# Substitutions in an antibody Fv against ferrous iron transport protein A

Target, ferrous iron transport protein A from an Oscillospiraceae bacterium (residues unprefixed): MFLSELRDNQSGVISSLNFDADFARRLSDMGFCNGEKVQKTCTAAFGSPMLYSAKDSEVALRRCDASRIEVTL

Starting Fv (heavy chain H:, light chain L:, each numbered sequentially): VH: QVQLVETGGGLVQPGGSLRLSCEASEITISDYKMTWVRQAPGKGLEWVSLITSNGETYLSDSLKGRFTVSRDNSKNTMNLEMNSLRAGDTAVYYCARFNIGRGRNLDVWGQGTTVTVSS VL: AIQLTQSPSSLSASVGDRVTITCQATHDVYKELNWYQQKPGKAPKLLIYDASTLQTGVPSRFSGSGFGTTFTFTISSLQPEDIATYFCHQVSSDSMIFGPGTKVEIK

Here is the predicted structure of the unmutated complex.
């Protein structure tokens, strides 16, 4: 399933990042990499951006970017 | 199957008020973001309002101050209160579920209720 | 604010014809563009989201493509039941916008 499909307060473990190298590197630097547990903390009113936490970081992702990250529950 | 049913449409004079309701079945409406969309006769679709799962409300800029969207969780309904109605508000009013998981789109629609504003 | 245009505004085609509709956005929307079908007297129905992904239960003769500002919607082989108006749709950070629609008829 995709990270964008998590409900608010639901967690998943990252299994794939489907981005170009520059963006994938920035996400990895913030703790979004394969095997990391991430939690969806909230969603903006119109469905983008979506706020996620991983380790000590919080990241706002556009829904279209969150839909390119695969997770397992 | 998820269903949305709009009620409350009718004939109203300019300056009048009307309250539309959207009742959901097979889902708990407060778990979702919900929208109103309208369509004037022979015209395109126009977004009216959004209510979020936590109860925040948003209206199209042209309708602020005249329309209010709300939700009644005990009746599993979303409501649209329309005031100071004008001829330009004549339309079919649809409620729709705003899906955000697989795309950002309106994936379930009601059949609509007709509002006619005429003197 | 983002505006959507569609071309053509209407068209007539024969059963079996390939039909193509274009939607143009004034600003980059990435791939987040939807297509709806509205048959006469009926509510709209979601066909395509994220430019090219078919909604569950939608026939495979419908397809979409595009990225950024230009999007196309295609019916590969027009059927009588495809008589409808087709709308593109985009969700922004504070509103939702529909294209003006393209009316499709059988000649």
């Amino acid at each position: 399933m995709f990270l964008s499909e998590l409900r608010d307060n639901q967690s998943g473990v990252i299994s794939s990042l489907n981005f170009d190298a520059d963006f994938a590197r920035r996400l990895s630097d913030m703790g979004f990499c394969n095997g990391e547990k991430v939690q969806k903390t909230c969603t903006a009113a119109f469905g983008s951006p979506m706020l996620y936490s991983a380790k000590d970081s919080e990241v706002a992702l556009r829904r279209c970017d969150a839909s390119r990250i695969e997770v397992t529950l | 199957q998820v269903q949305l049913v709009e009620t409350g449409g009718g004939l109203v004079q300019p300056g009048g008020s009307l309250r539309l309701s959207c009742e959901a079945s097979e889902i708990t409406i407060s778990d979702y973001k919900m929208t109103w969309v309208r369509q004037a006769p022979g015209k395109g679709l126009e977004w009216v309002s959004l209510i979020t799962s936590n109860g925040e409300t948003y209206l199209s800029d042209s309708l602020k101050g005249r329309f209010t969207v709300s939700r009644d969780n005990s009746k599993n309904t979303m409501n649209l209160e329309m005031n100071s109605l004008r001829a330009g508000d004549t339309a079919v009013y649809y409620c729709a579920r705003f899906n955000i998981g697989r795309g950002r789109n309106l994936d379930v629609w009601g059949q609509g209720t007709t509002v006619t504003v005429s003197s | 604010a983002i505006q959507l245009t569609q071309s053509p505004s209407s068209l007539s085609a024969s059963v079996g014809d390939r039909v193509t509709i274009t939607c143009q956005a004034t600003h980059d929307v990435y791939k987040e563009l939807n297509w709806y079908q509205q048959k006469p007297g009926k509510a709209p129905k979601l066909l395509i989201y994220d430019a090219s992904t078919l909604q569950t239960g939608v026939p495979s003769r419908f397809s979409g493509s595009g990225f950024g500002t230009t999007f196309t919607f295609t019916i590969s082989s027009l059927q009588p039941e495809d008589i409808a108006t087709y709308f593109c749709h985009q969700v922004s950070s504070d509103s939702m916008i529909f294209g003006p629609g393209t009316k499709v008829e059988i000649k």

All structures and binding outcomes here come from computational prediction, and none has been measured.

1. How does H:Lys33Arg + H:Arg102Tyr + L:Ser93Glu compare with the starting design? Prediction: It ranks higher and becomes the working design. H:Lys33 hydrogen-bonds to the target backbone at Ala44 and Ala45, and arginine extends this to Thr43. L:Glu93 rests against Ser48 and Pro49, whereas serine only grazes Phe46. In exchange, position H:102 gives up its salt bridge to Glu5, and H:Gly101 loses a backbone hydrogen bond to Ser4. The added loop contacts may outweigh these losses, but no single substitution can take the credit.

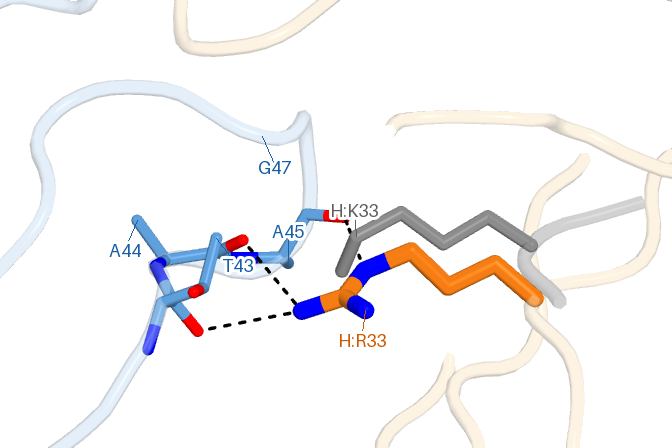
H:Lys33Arg beside Thr43, Ala44, Ala45 and Gly47, with the old side chain gray, the new one orange and target residues blue. In every panel, a dashed line is a polar contact in that particular model; the text follows the consensus of the predictions, so the two can differ.

2. What happens with L:Asp50Ser, in CDR-L2? Prediction: The variant ranks about level with the working design, which keeps its aspartate. L:Asp50 forms a salt bridge with the target's Arg63, while serine makes no lasting contact. That bridge appears dispensable here, perhaps because L:Glu32 also pairs with the same arginine.

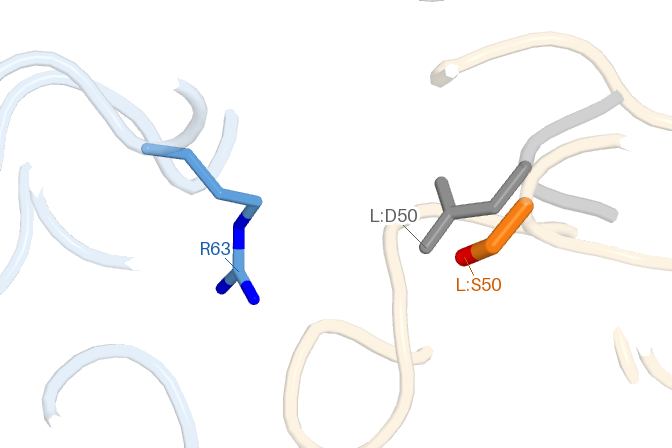
L:Asp50Ser and the target's Arg63.

3. Where does H:Thr52Tyr + H:Gly101Pro + L:Tyr30Arg rank? Prediction: Far lower, so it is set aside. In the working design, H:Thr52 lies against Ala45, H:Gly101 brushes Glu5 and L:Tyr30 leans on Cys64. The variant cannot be placed reliably on the target, so its contacts are unknown. Tyrosine might crowd Ala45, proline might restrict the CDR-H3 backbone, or arginine might be repelled by the target's nearby Arg62 and Arg68.

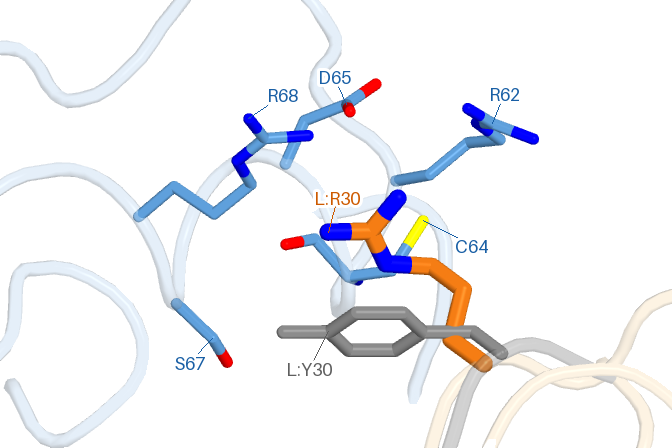
L:Tyr30Arg overlaid on the earlier design's pose, near target Arg62, Cys64, Asp65, Ser67 and Arg68.

4. What does H:Arg33Tyr do on its own in CDR-H1? Prediction: It comes out far behind, and arginine stays. H:Arg33 hydrogen-bonds to the backbone of Thr43, Ala44 and Ala45, and with tyrosine no dependable binding mode emerges. A flexible arginine can donate hydrogen bonds to several carbonyls at once. A rigid ring with one hydroxyl probably cannot follow the target's loop in the same way.

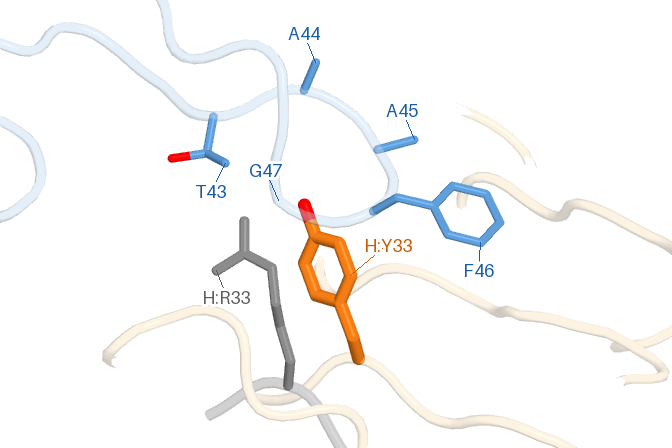
H:Arg33Tyr alongside the target stretch from Thr43 to Gly47.

5. How does H:Arg104Asp + L:Tyr30Phe + L:Glu93Val fare? Prediction: This variant ranks far lower and is dropped. Beforehand, H:Arg104 in CDR-H3 hydrogen-bonds to the Phe46 backbone and lies along Gly47 and Arg63, while L:Tyr30 meets Cys64 and L:Glu93 meets Ser48 and Pro49. Afterwards, the complex is too uncertain to read. Aspartate would remove the like-charge pairing with Arg63, but its short side chain cannot donate the hydrogen bond. That is one plausible cause, inseparable here from the two light-chain substitutions.

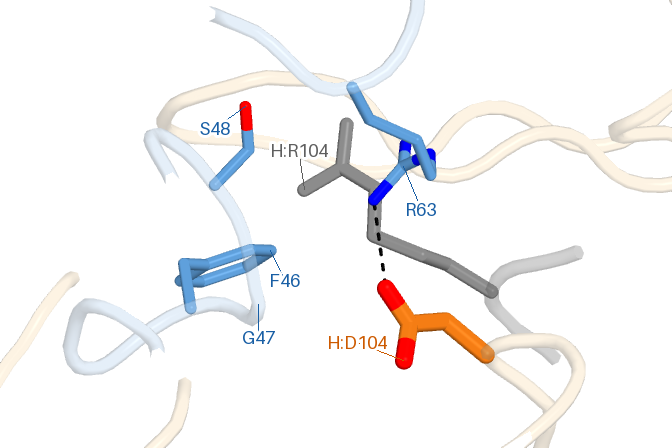
H:Arg104Asp with target Phe46, Gly47, Ser48 and Arg63.

6. What is the effect of H:Ile29Leu + H:Thr52Ile? Prediction: The pair comes out ahead, and both substitutions enter the working design. Position H:29 has no persistent target contact with either residue. Position H:52, in CDR-H2, sits against Ala45 before and after, and the nonpolar isoleucine may suit that methyl group better than threonine does. Elsewhere, H:Arg33 gains packing against Ala45 and L:Tyr30 against Ser67. An indirect contribution from H:Leu29, through the shape of CDR-H1, cannot be excluded.

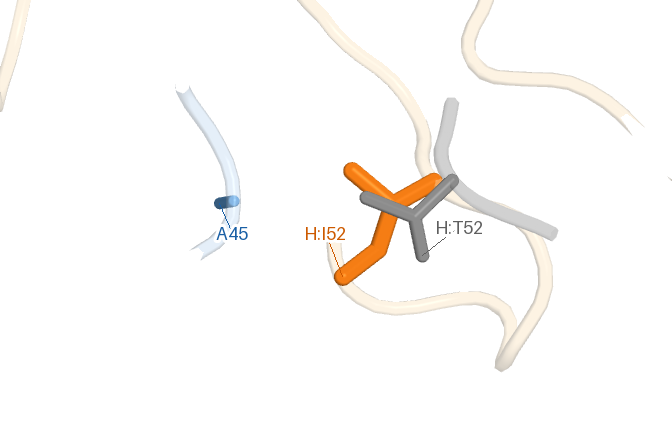
H:Thr52Ile next to the target's Ala45.

7. How does H:Arg33Asn + L:Glu93Ser compare with the working design? Prediction: It falls far behind, and neither change is kept. The shorter asparagine loses arginine's hydrogen bonds to the Ala44 and Ala45 backbone and has no stable contact of its own. L:Glu93 hydrogen-bonds to Ser48 and presses against Ser48 and Pro49, whereas serine merely skims Phe46 and Ser48. H:Leu50 also parts from Ala45. Both substitutions loosen the modelled hold on the same target loop, so either or both may be responsible.

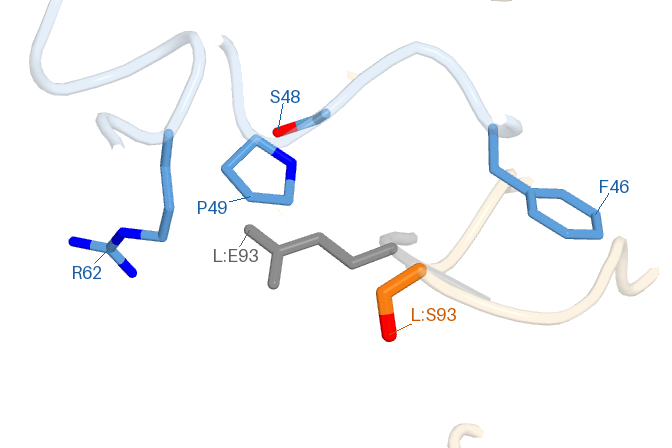
L:Glu93Ser among target Phe46, Ser48, Pro49 and Arg62.

8. What follows from H:Phe98Trp, in CDR-H3? Prediction: The variant ranks lower, and phenylalanine remains. Either ring contacts the target's Phe46, but with tryptophan H:Leu50 no longer reaches Ala45 and H:Ile100 no longer reaches Thr43. The larger ring may nudge the loop away from these neighbors. H:Arg104 also loses its close like-charge approach to Arg63, which apparently does not compensate.

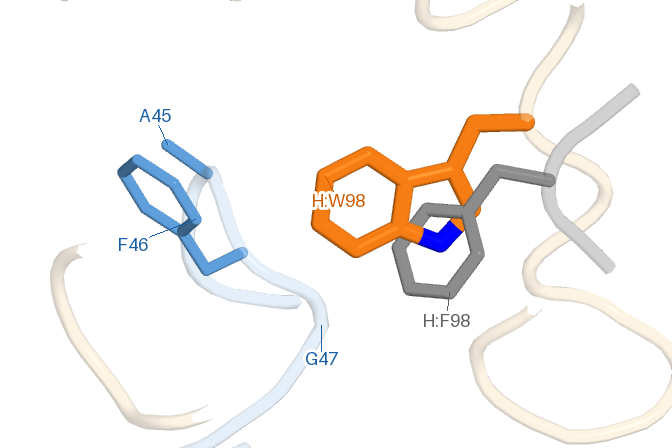
H:Phe98Trp with target Ala45, Phe46 and Gly47.

9. Where does H:Leu50Arg + H:Tyr102Trp land? Prediction: Far behind the working design, which is unchanged. H:Leu50 offers a nonpolar surface to Ala45 and Phe46, while H:Tyr102 has only glancing contact with Arg63. No trustworthy arrangement is found for the variant. Placing a long, charged side chain at a hydrophobic contact seems the likelier cause, although the tryptophan is not tested separately.

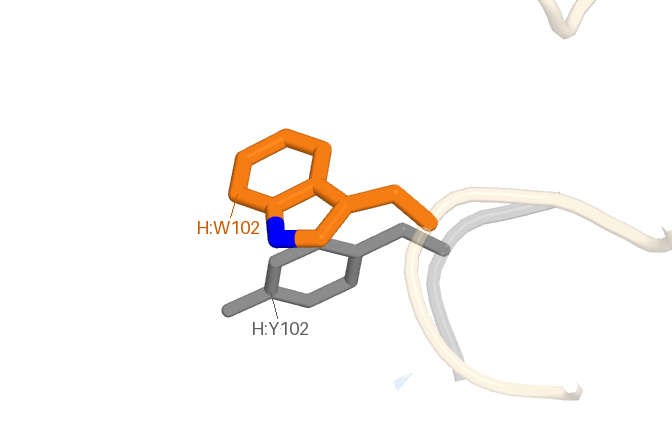
H:Tyr102Trp overlaid on the earlier design's pose, with no target residue near enough to draw.

10. What is the result of H:Tyr58Gly + H:Gly103His? Prediction: It ranks much lower and is not adopted. H:Tyr58 in CDR-H2 covers Ala45 and Phe46, and H:Gly103 scarcely meets Arg63. The variant's position on the target is unresolved. Removing the tyrosine ring presumably takes away one wall of the pocket around Phe46, and histidine may also disturb a CDR-H3 shape that glycine allows.

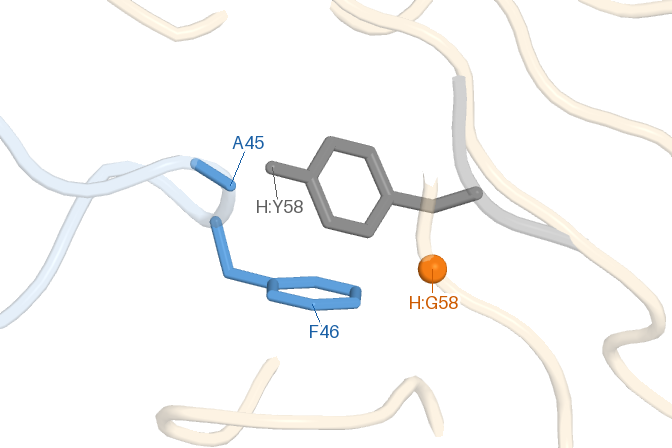
H:Tyr58Gly beside target Ala45 and Phe46.

11. How does H:Leu50Asp + H:Tyr58Trp rank? Prediction: The combination comes out far behind and is discarded. Both original CDR-H2 residues contact Ala45 and Phe46, and their replacement leaves no reliable model of the complex. Burying aspartate against nonpolar groups is generally costly, and tryptophan may be too bulky. Both charges tried at H:50 accompany large drops, which fits a hydrophobic preference, though each comes with a second substitution.

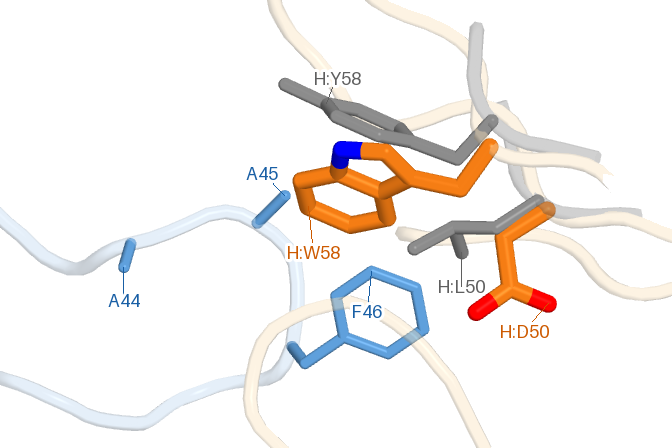
H:Leu50Asp + H:Tyr58Trp overlaid on the earlier design's pose, with target Ala44, Ala45 and Phe46.

12. What does L:Tyr30Asp do on its own in CDR-L1? Prediction: It ranks far higher and is carried into the working design. Tyrosine rests on Cys64 and Ser67. Aspartate keeps the Cys64 contact and forms salt bridges with Arg62 and Arg68, so charge complementarity is the likely explanation. In addition, L:Lys31 gains a hydrogen bond to Ser67, H:Tyr102 settles against Glu5 and H:Arg104 against Ser48. Some packing is lost, between H:Arg33 and Ala45 and between L:Glu32 and Arg63.

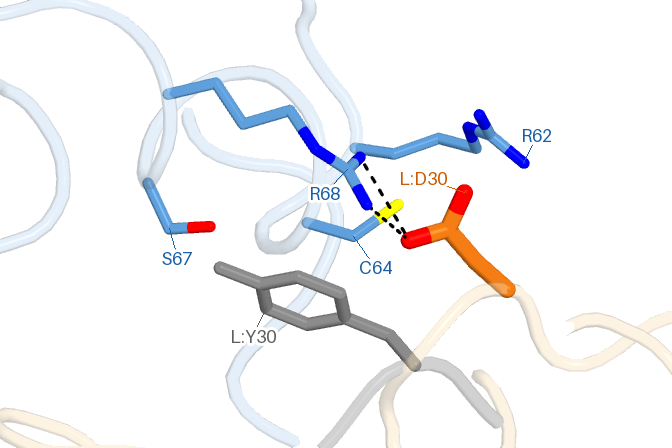
L:Tyr30Asp with target Arg62, Cys64, Ser67 and Arg68.

13. What happens with L:Val91Ile, in CDR-L3? Prediction: The ranking is essentially unchanged, and valine is retained. Both branched, nonpolar side chains sit against the target's Phe46. This edge of the pocket seems to have room for one more carbon without gaining anything from it.

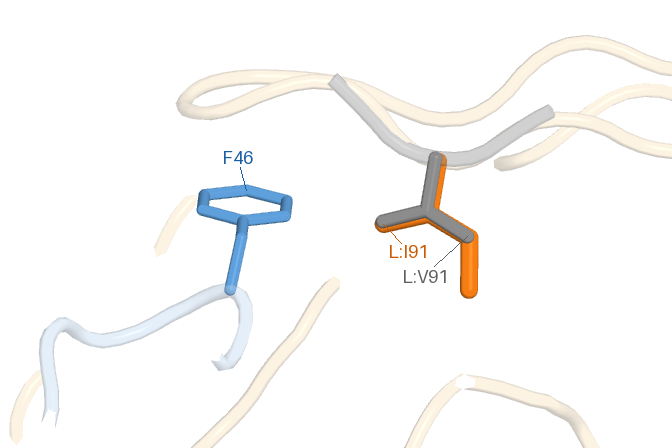
L:Val91Ile next to the target's Phe46.

14. How does H:Ile100Asp + H:Arg104Asp fare? Prediction: It ranks far lower, and the working design stands. H:Ile100 contacts Thr43 and Gly47, but the variant binds in a shifted orientation that puts H:Asp100 near the like-charged Asp8 of the target. H:Asp104 lacks arginine's hydrogen bond to the Phe46 backbone and only brushes Phe46, Gly47 and Arg63. H:Tyr58 and H:Phe98 both lose Phe46. New contacts, including a hydrogen bond from H:Asp31 to Asn9, seem unable to make up for the disrupted pocket.

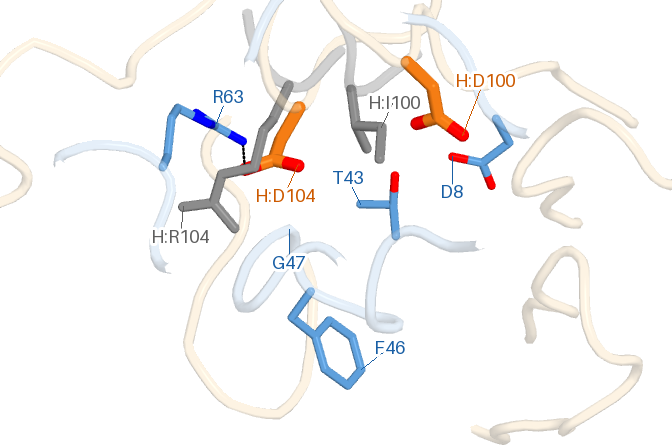
H:Ile100Asp + H:Arg104Asp, with the earlier binder overlaid on the new pose, near target Asp8, Thr43, Phe46, Gly47 and Arg63.

15. Where does H:Arg33Trp + H:Ile52Asp come out? Prediction: Far behind, so neither substitution is carried forward. In the working design H:Arg33 now touches Thr43, Ala44 and Ala45 only lightly, while H:Ile52 sits against Ala45. The variant yields no convincing complex. Aspartate would put a charge beside a methyl group, and tryptophan may fit the loop poorly, as tyrosine appears to in variant 4.

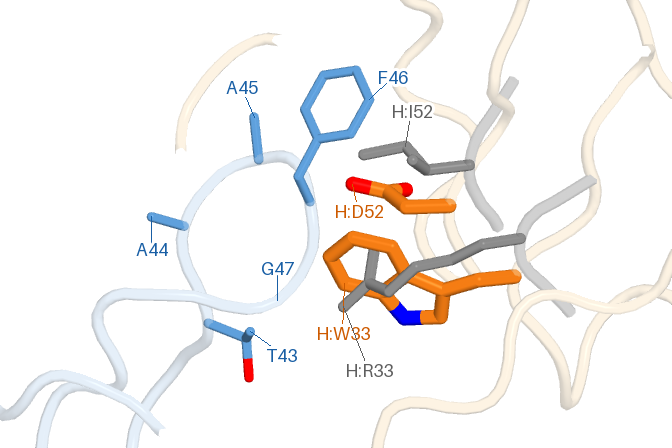
H:Arg33Trp + H:Ile52Asp alongside the target stretch from Thr43 to Gly47.

16. What is the effect of L:Ser92Trp + L:Glu93Tyr + L:Asp94Tyr? Prediction: The variant ranks much lower and is not kept. L:Ser92 and L:Asp94 only graze Phe46, and L:Glu93 lies against Ser48 and Pro49. With all three replaced, the binding geometry is too uncertain to assign contacts. Three consecutive aromatic residues may crowd the target loop or reshape CDR-L3, but their separate effects are unknown.

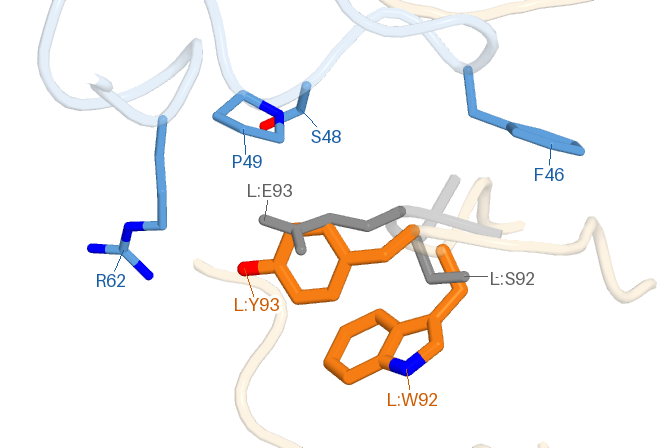
L:Ser92Trp + L:Glu93Tyr with target Phe46, Ser48, Pro49 and Arg62.

The best design overall is variant 12, which carries H:Ile29Leu + H:Lys33Arg + H:Thr52Ile + H:Arg102Tyr + L:Tyr30Asp + L:Ser93Glu. It comes out far ahead of the start in the prediction, and its interface is modelled with confidence.

Final sequence: VH: QVQLVETGGGLVQPGGSLRLSCEASEITLSDYRMTWVRQAPGKGLEWVSLIISNGETYLSDSLKGRFTVSRDNSKNTMNLEMNSLRAGDTAVYYCARFNIGYGRNLDVWGQGTTVTVSS VL: AIQLTQSPSSLSASVGDRVTITCQATHDVDKELNWYQQKPGKAPKLLIYDASTLQTGVPSRFSGSGFGTTFTFTISSLQPEDIATYFCHQVSEDSMIFGPGTKVEIK

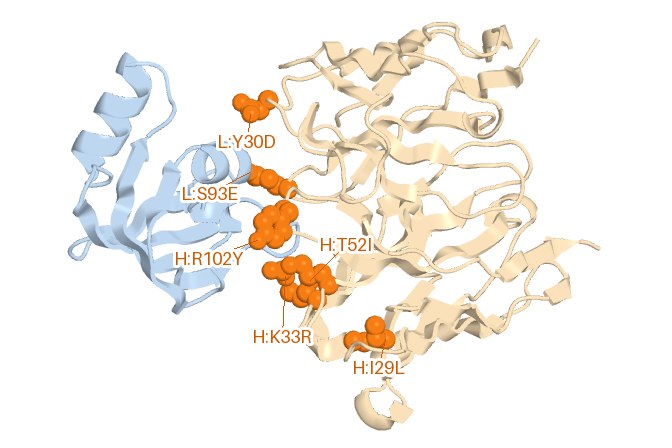
The whole final complex, with the target pale blue, the binder pale orange and side chains that differ from the start as orange spheres.

For this target, the predictions favor a snug nonpolar pocket around the loop residues Ala45 and Phe46. Aromatic H:Trp47, H:Tyr58 and H:Phe98 line it, together with H:Leu50, H:Ile52, L:Val91 and L:Met96, and isoleucine serves about as well at L:91. Around the rim, they favor H:Ile100 against Thr43 and Gly47, H:Arg104 bonded to the Phe46 backbone, and L:Glu93 against Ser48 and Pro49. Arginine is preferred at H:33, although its light contacts in the final model do not fully explain why.

Opposite the target's arginines, the predictions favor acidic side chains. The clearest case is L:Asp30, which pairs with Arg62 and Arg68. L:Glu32 and L:Asp50 both pair with Arg63, though the latter can become serine with little change.

Single substitutions argue against tyrosine at H:33 and tryptophan at H:98. With less certainty, because the evidence comes from combined changes, the predictions also disfavor charge at H:50, aspartate at H:52, H:100 or H:104, loss of the H:Tyr58 ring, arginine at L:30 and a run of bulky aromatics in CDR-L3.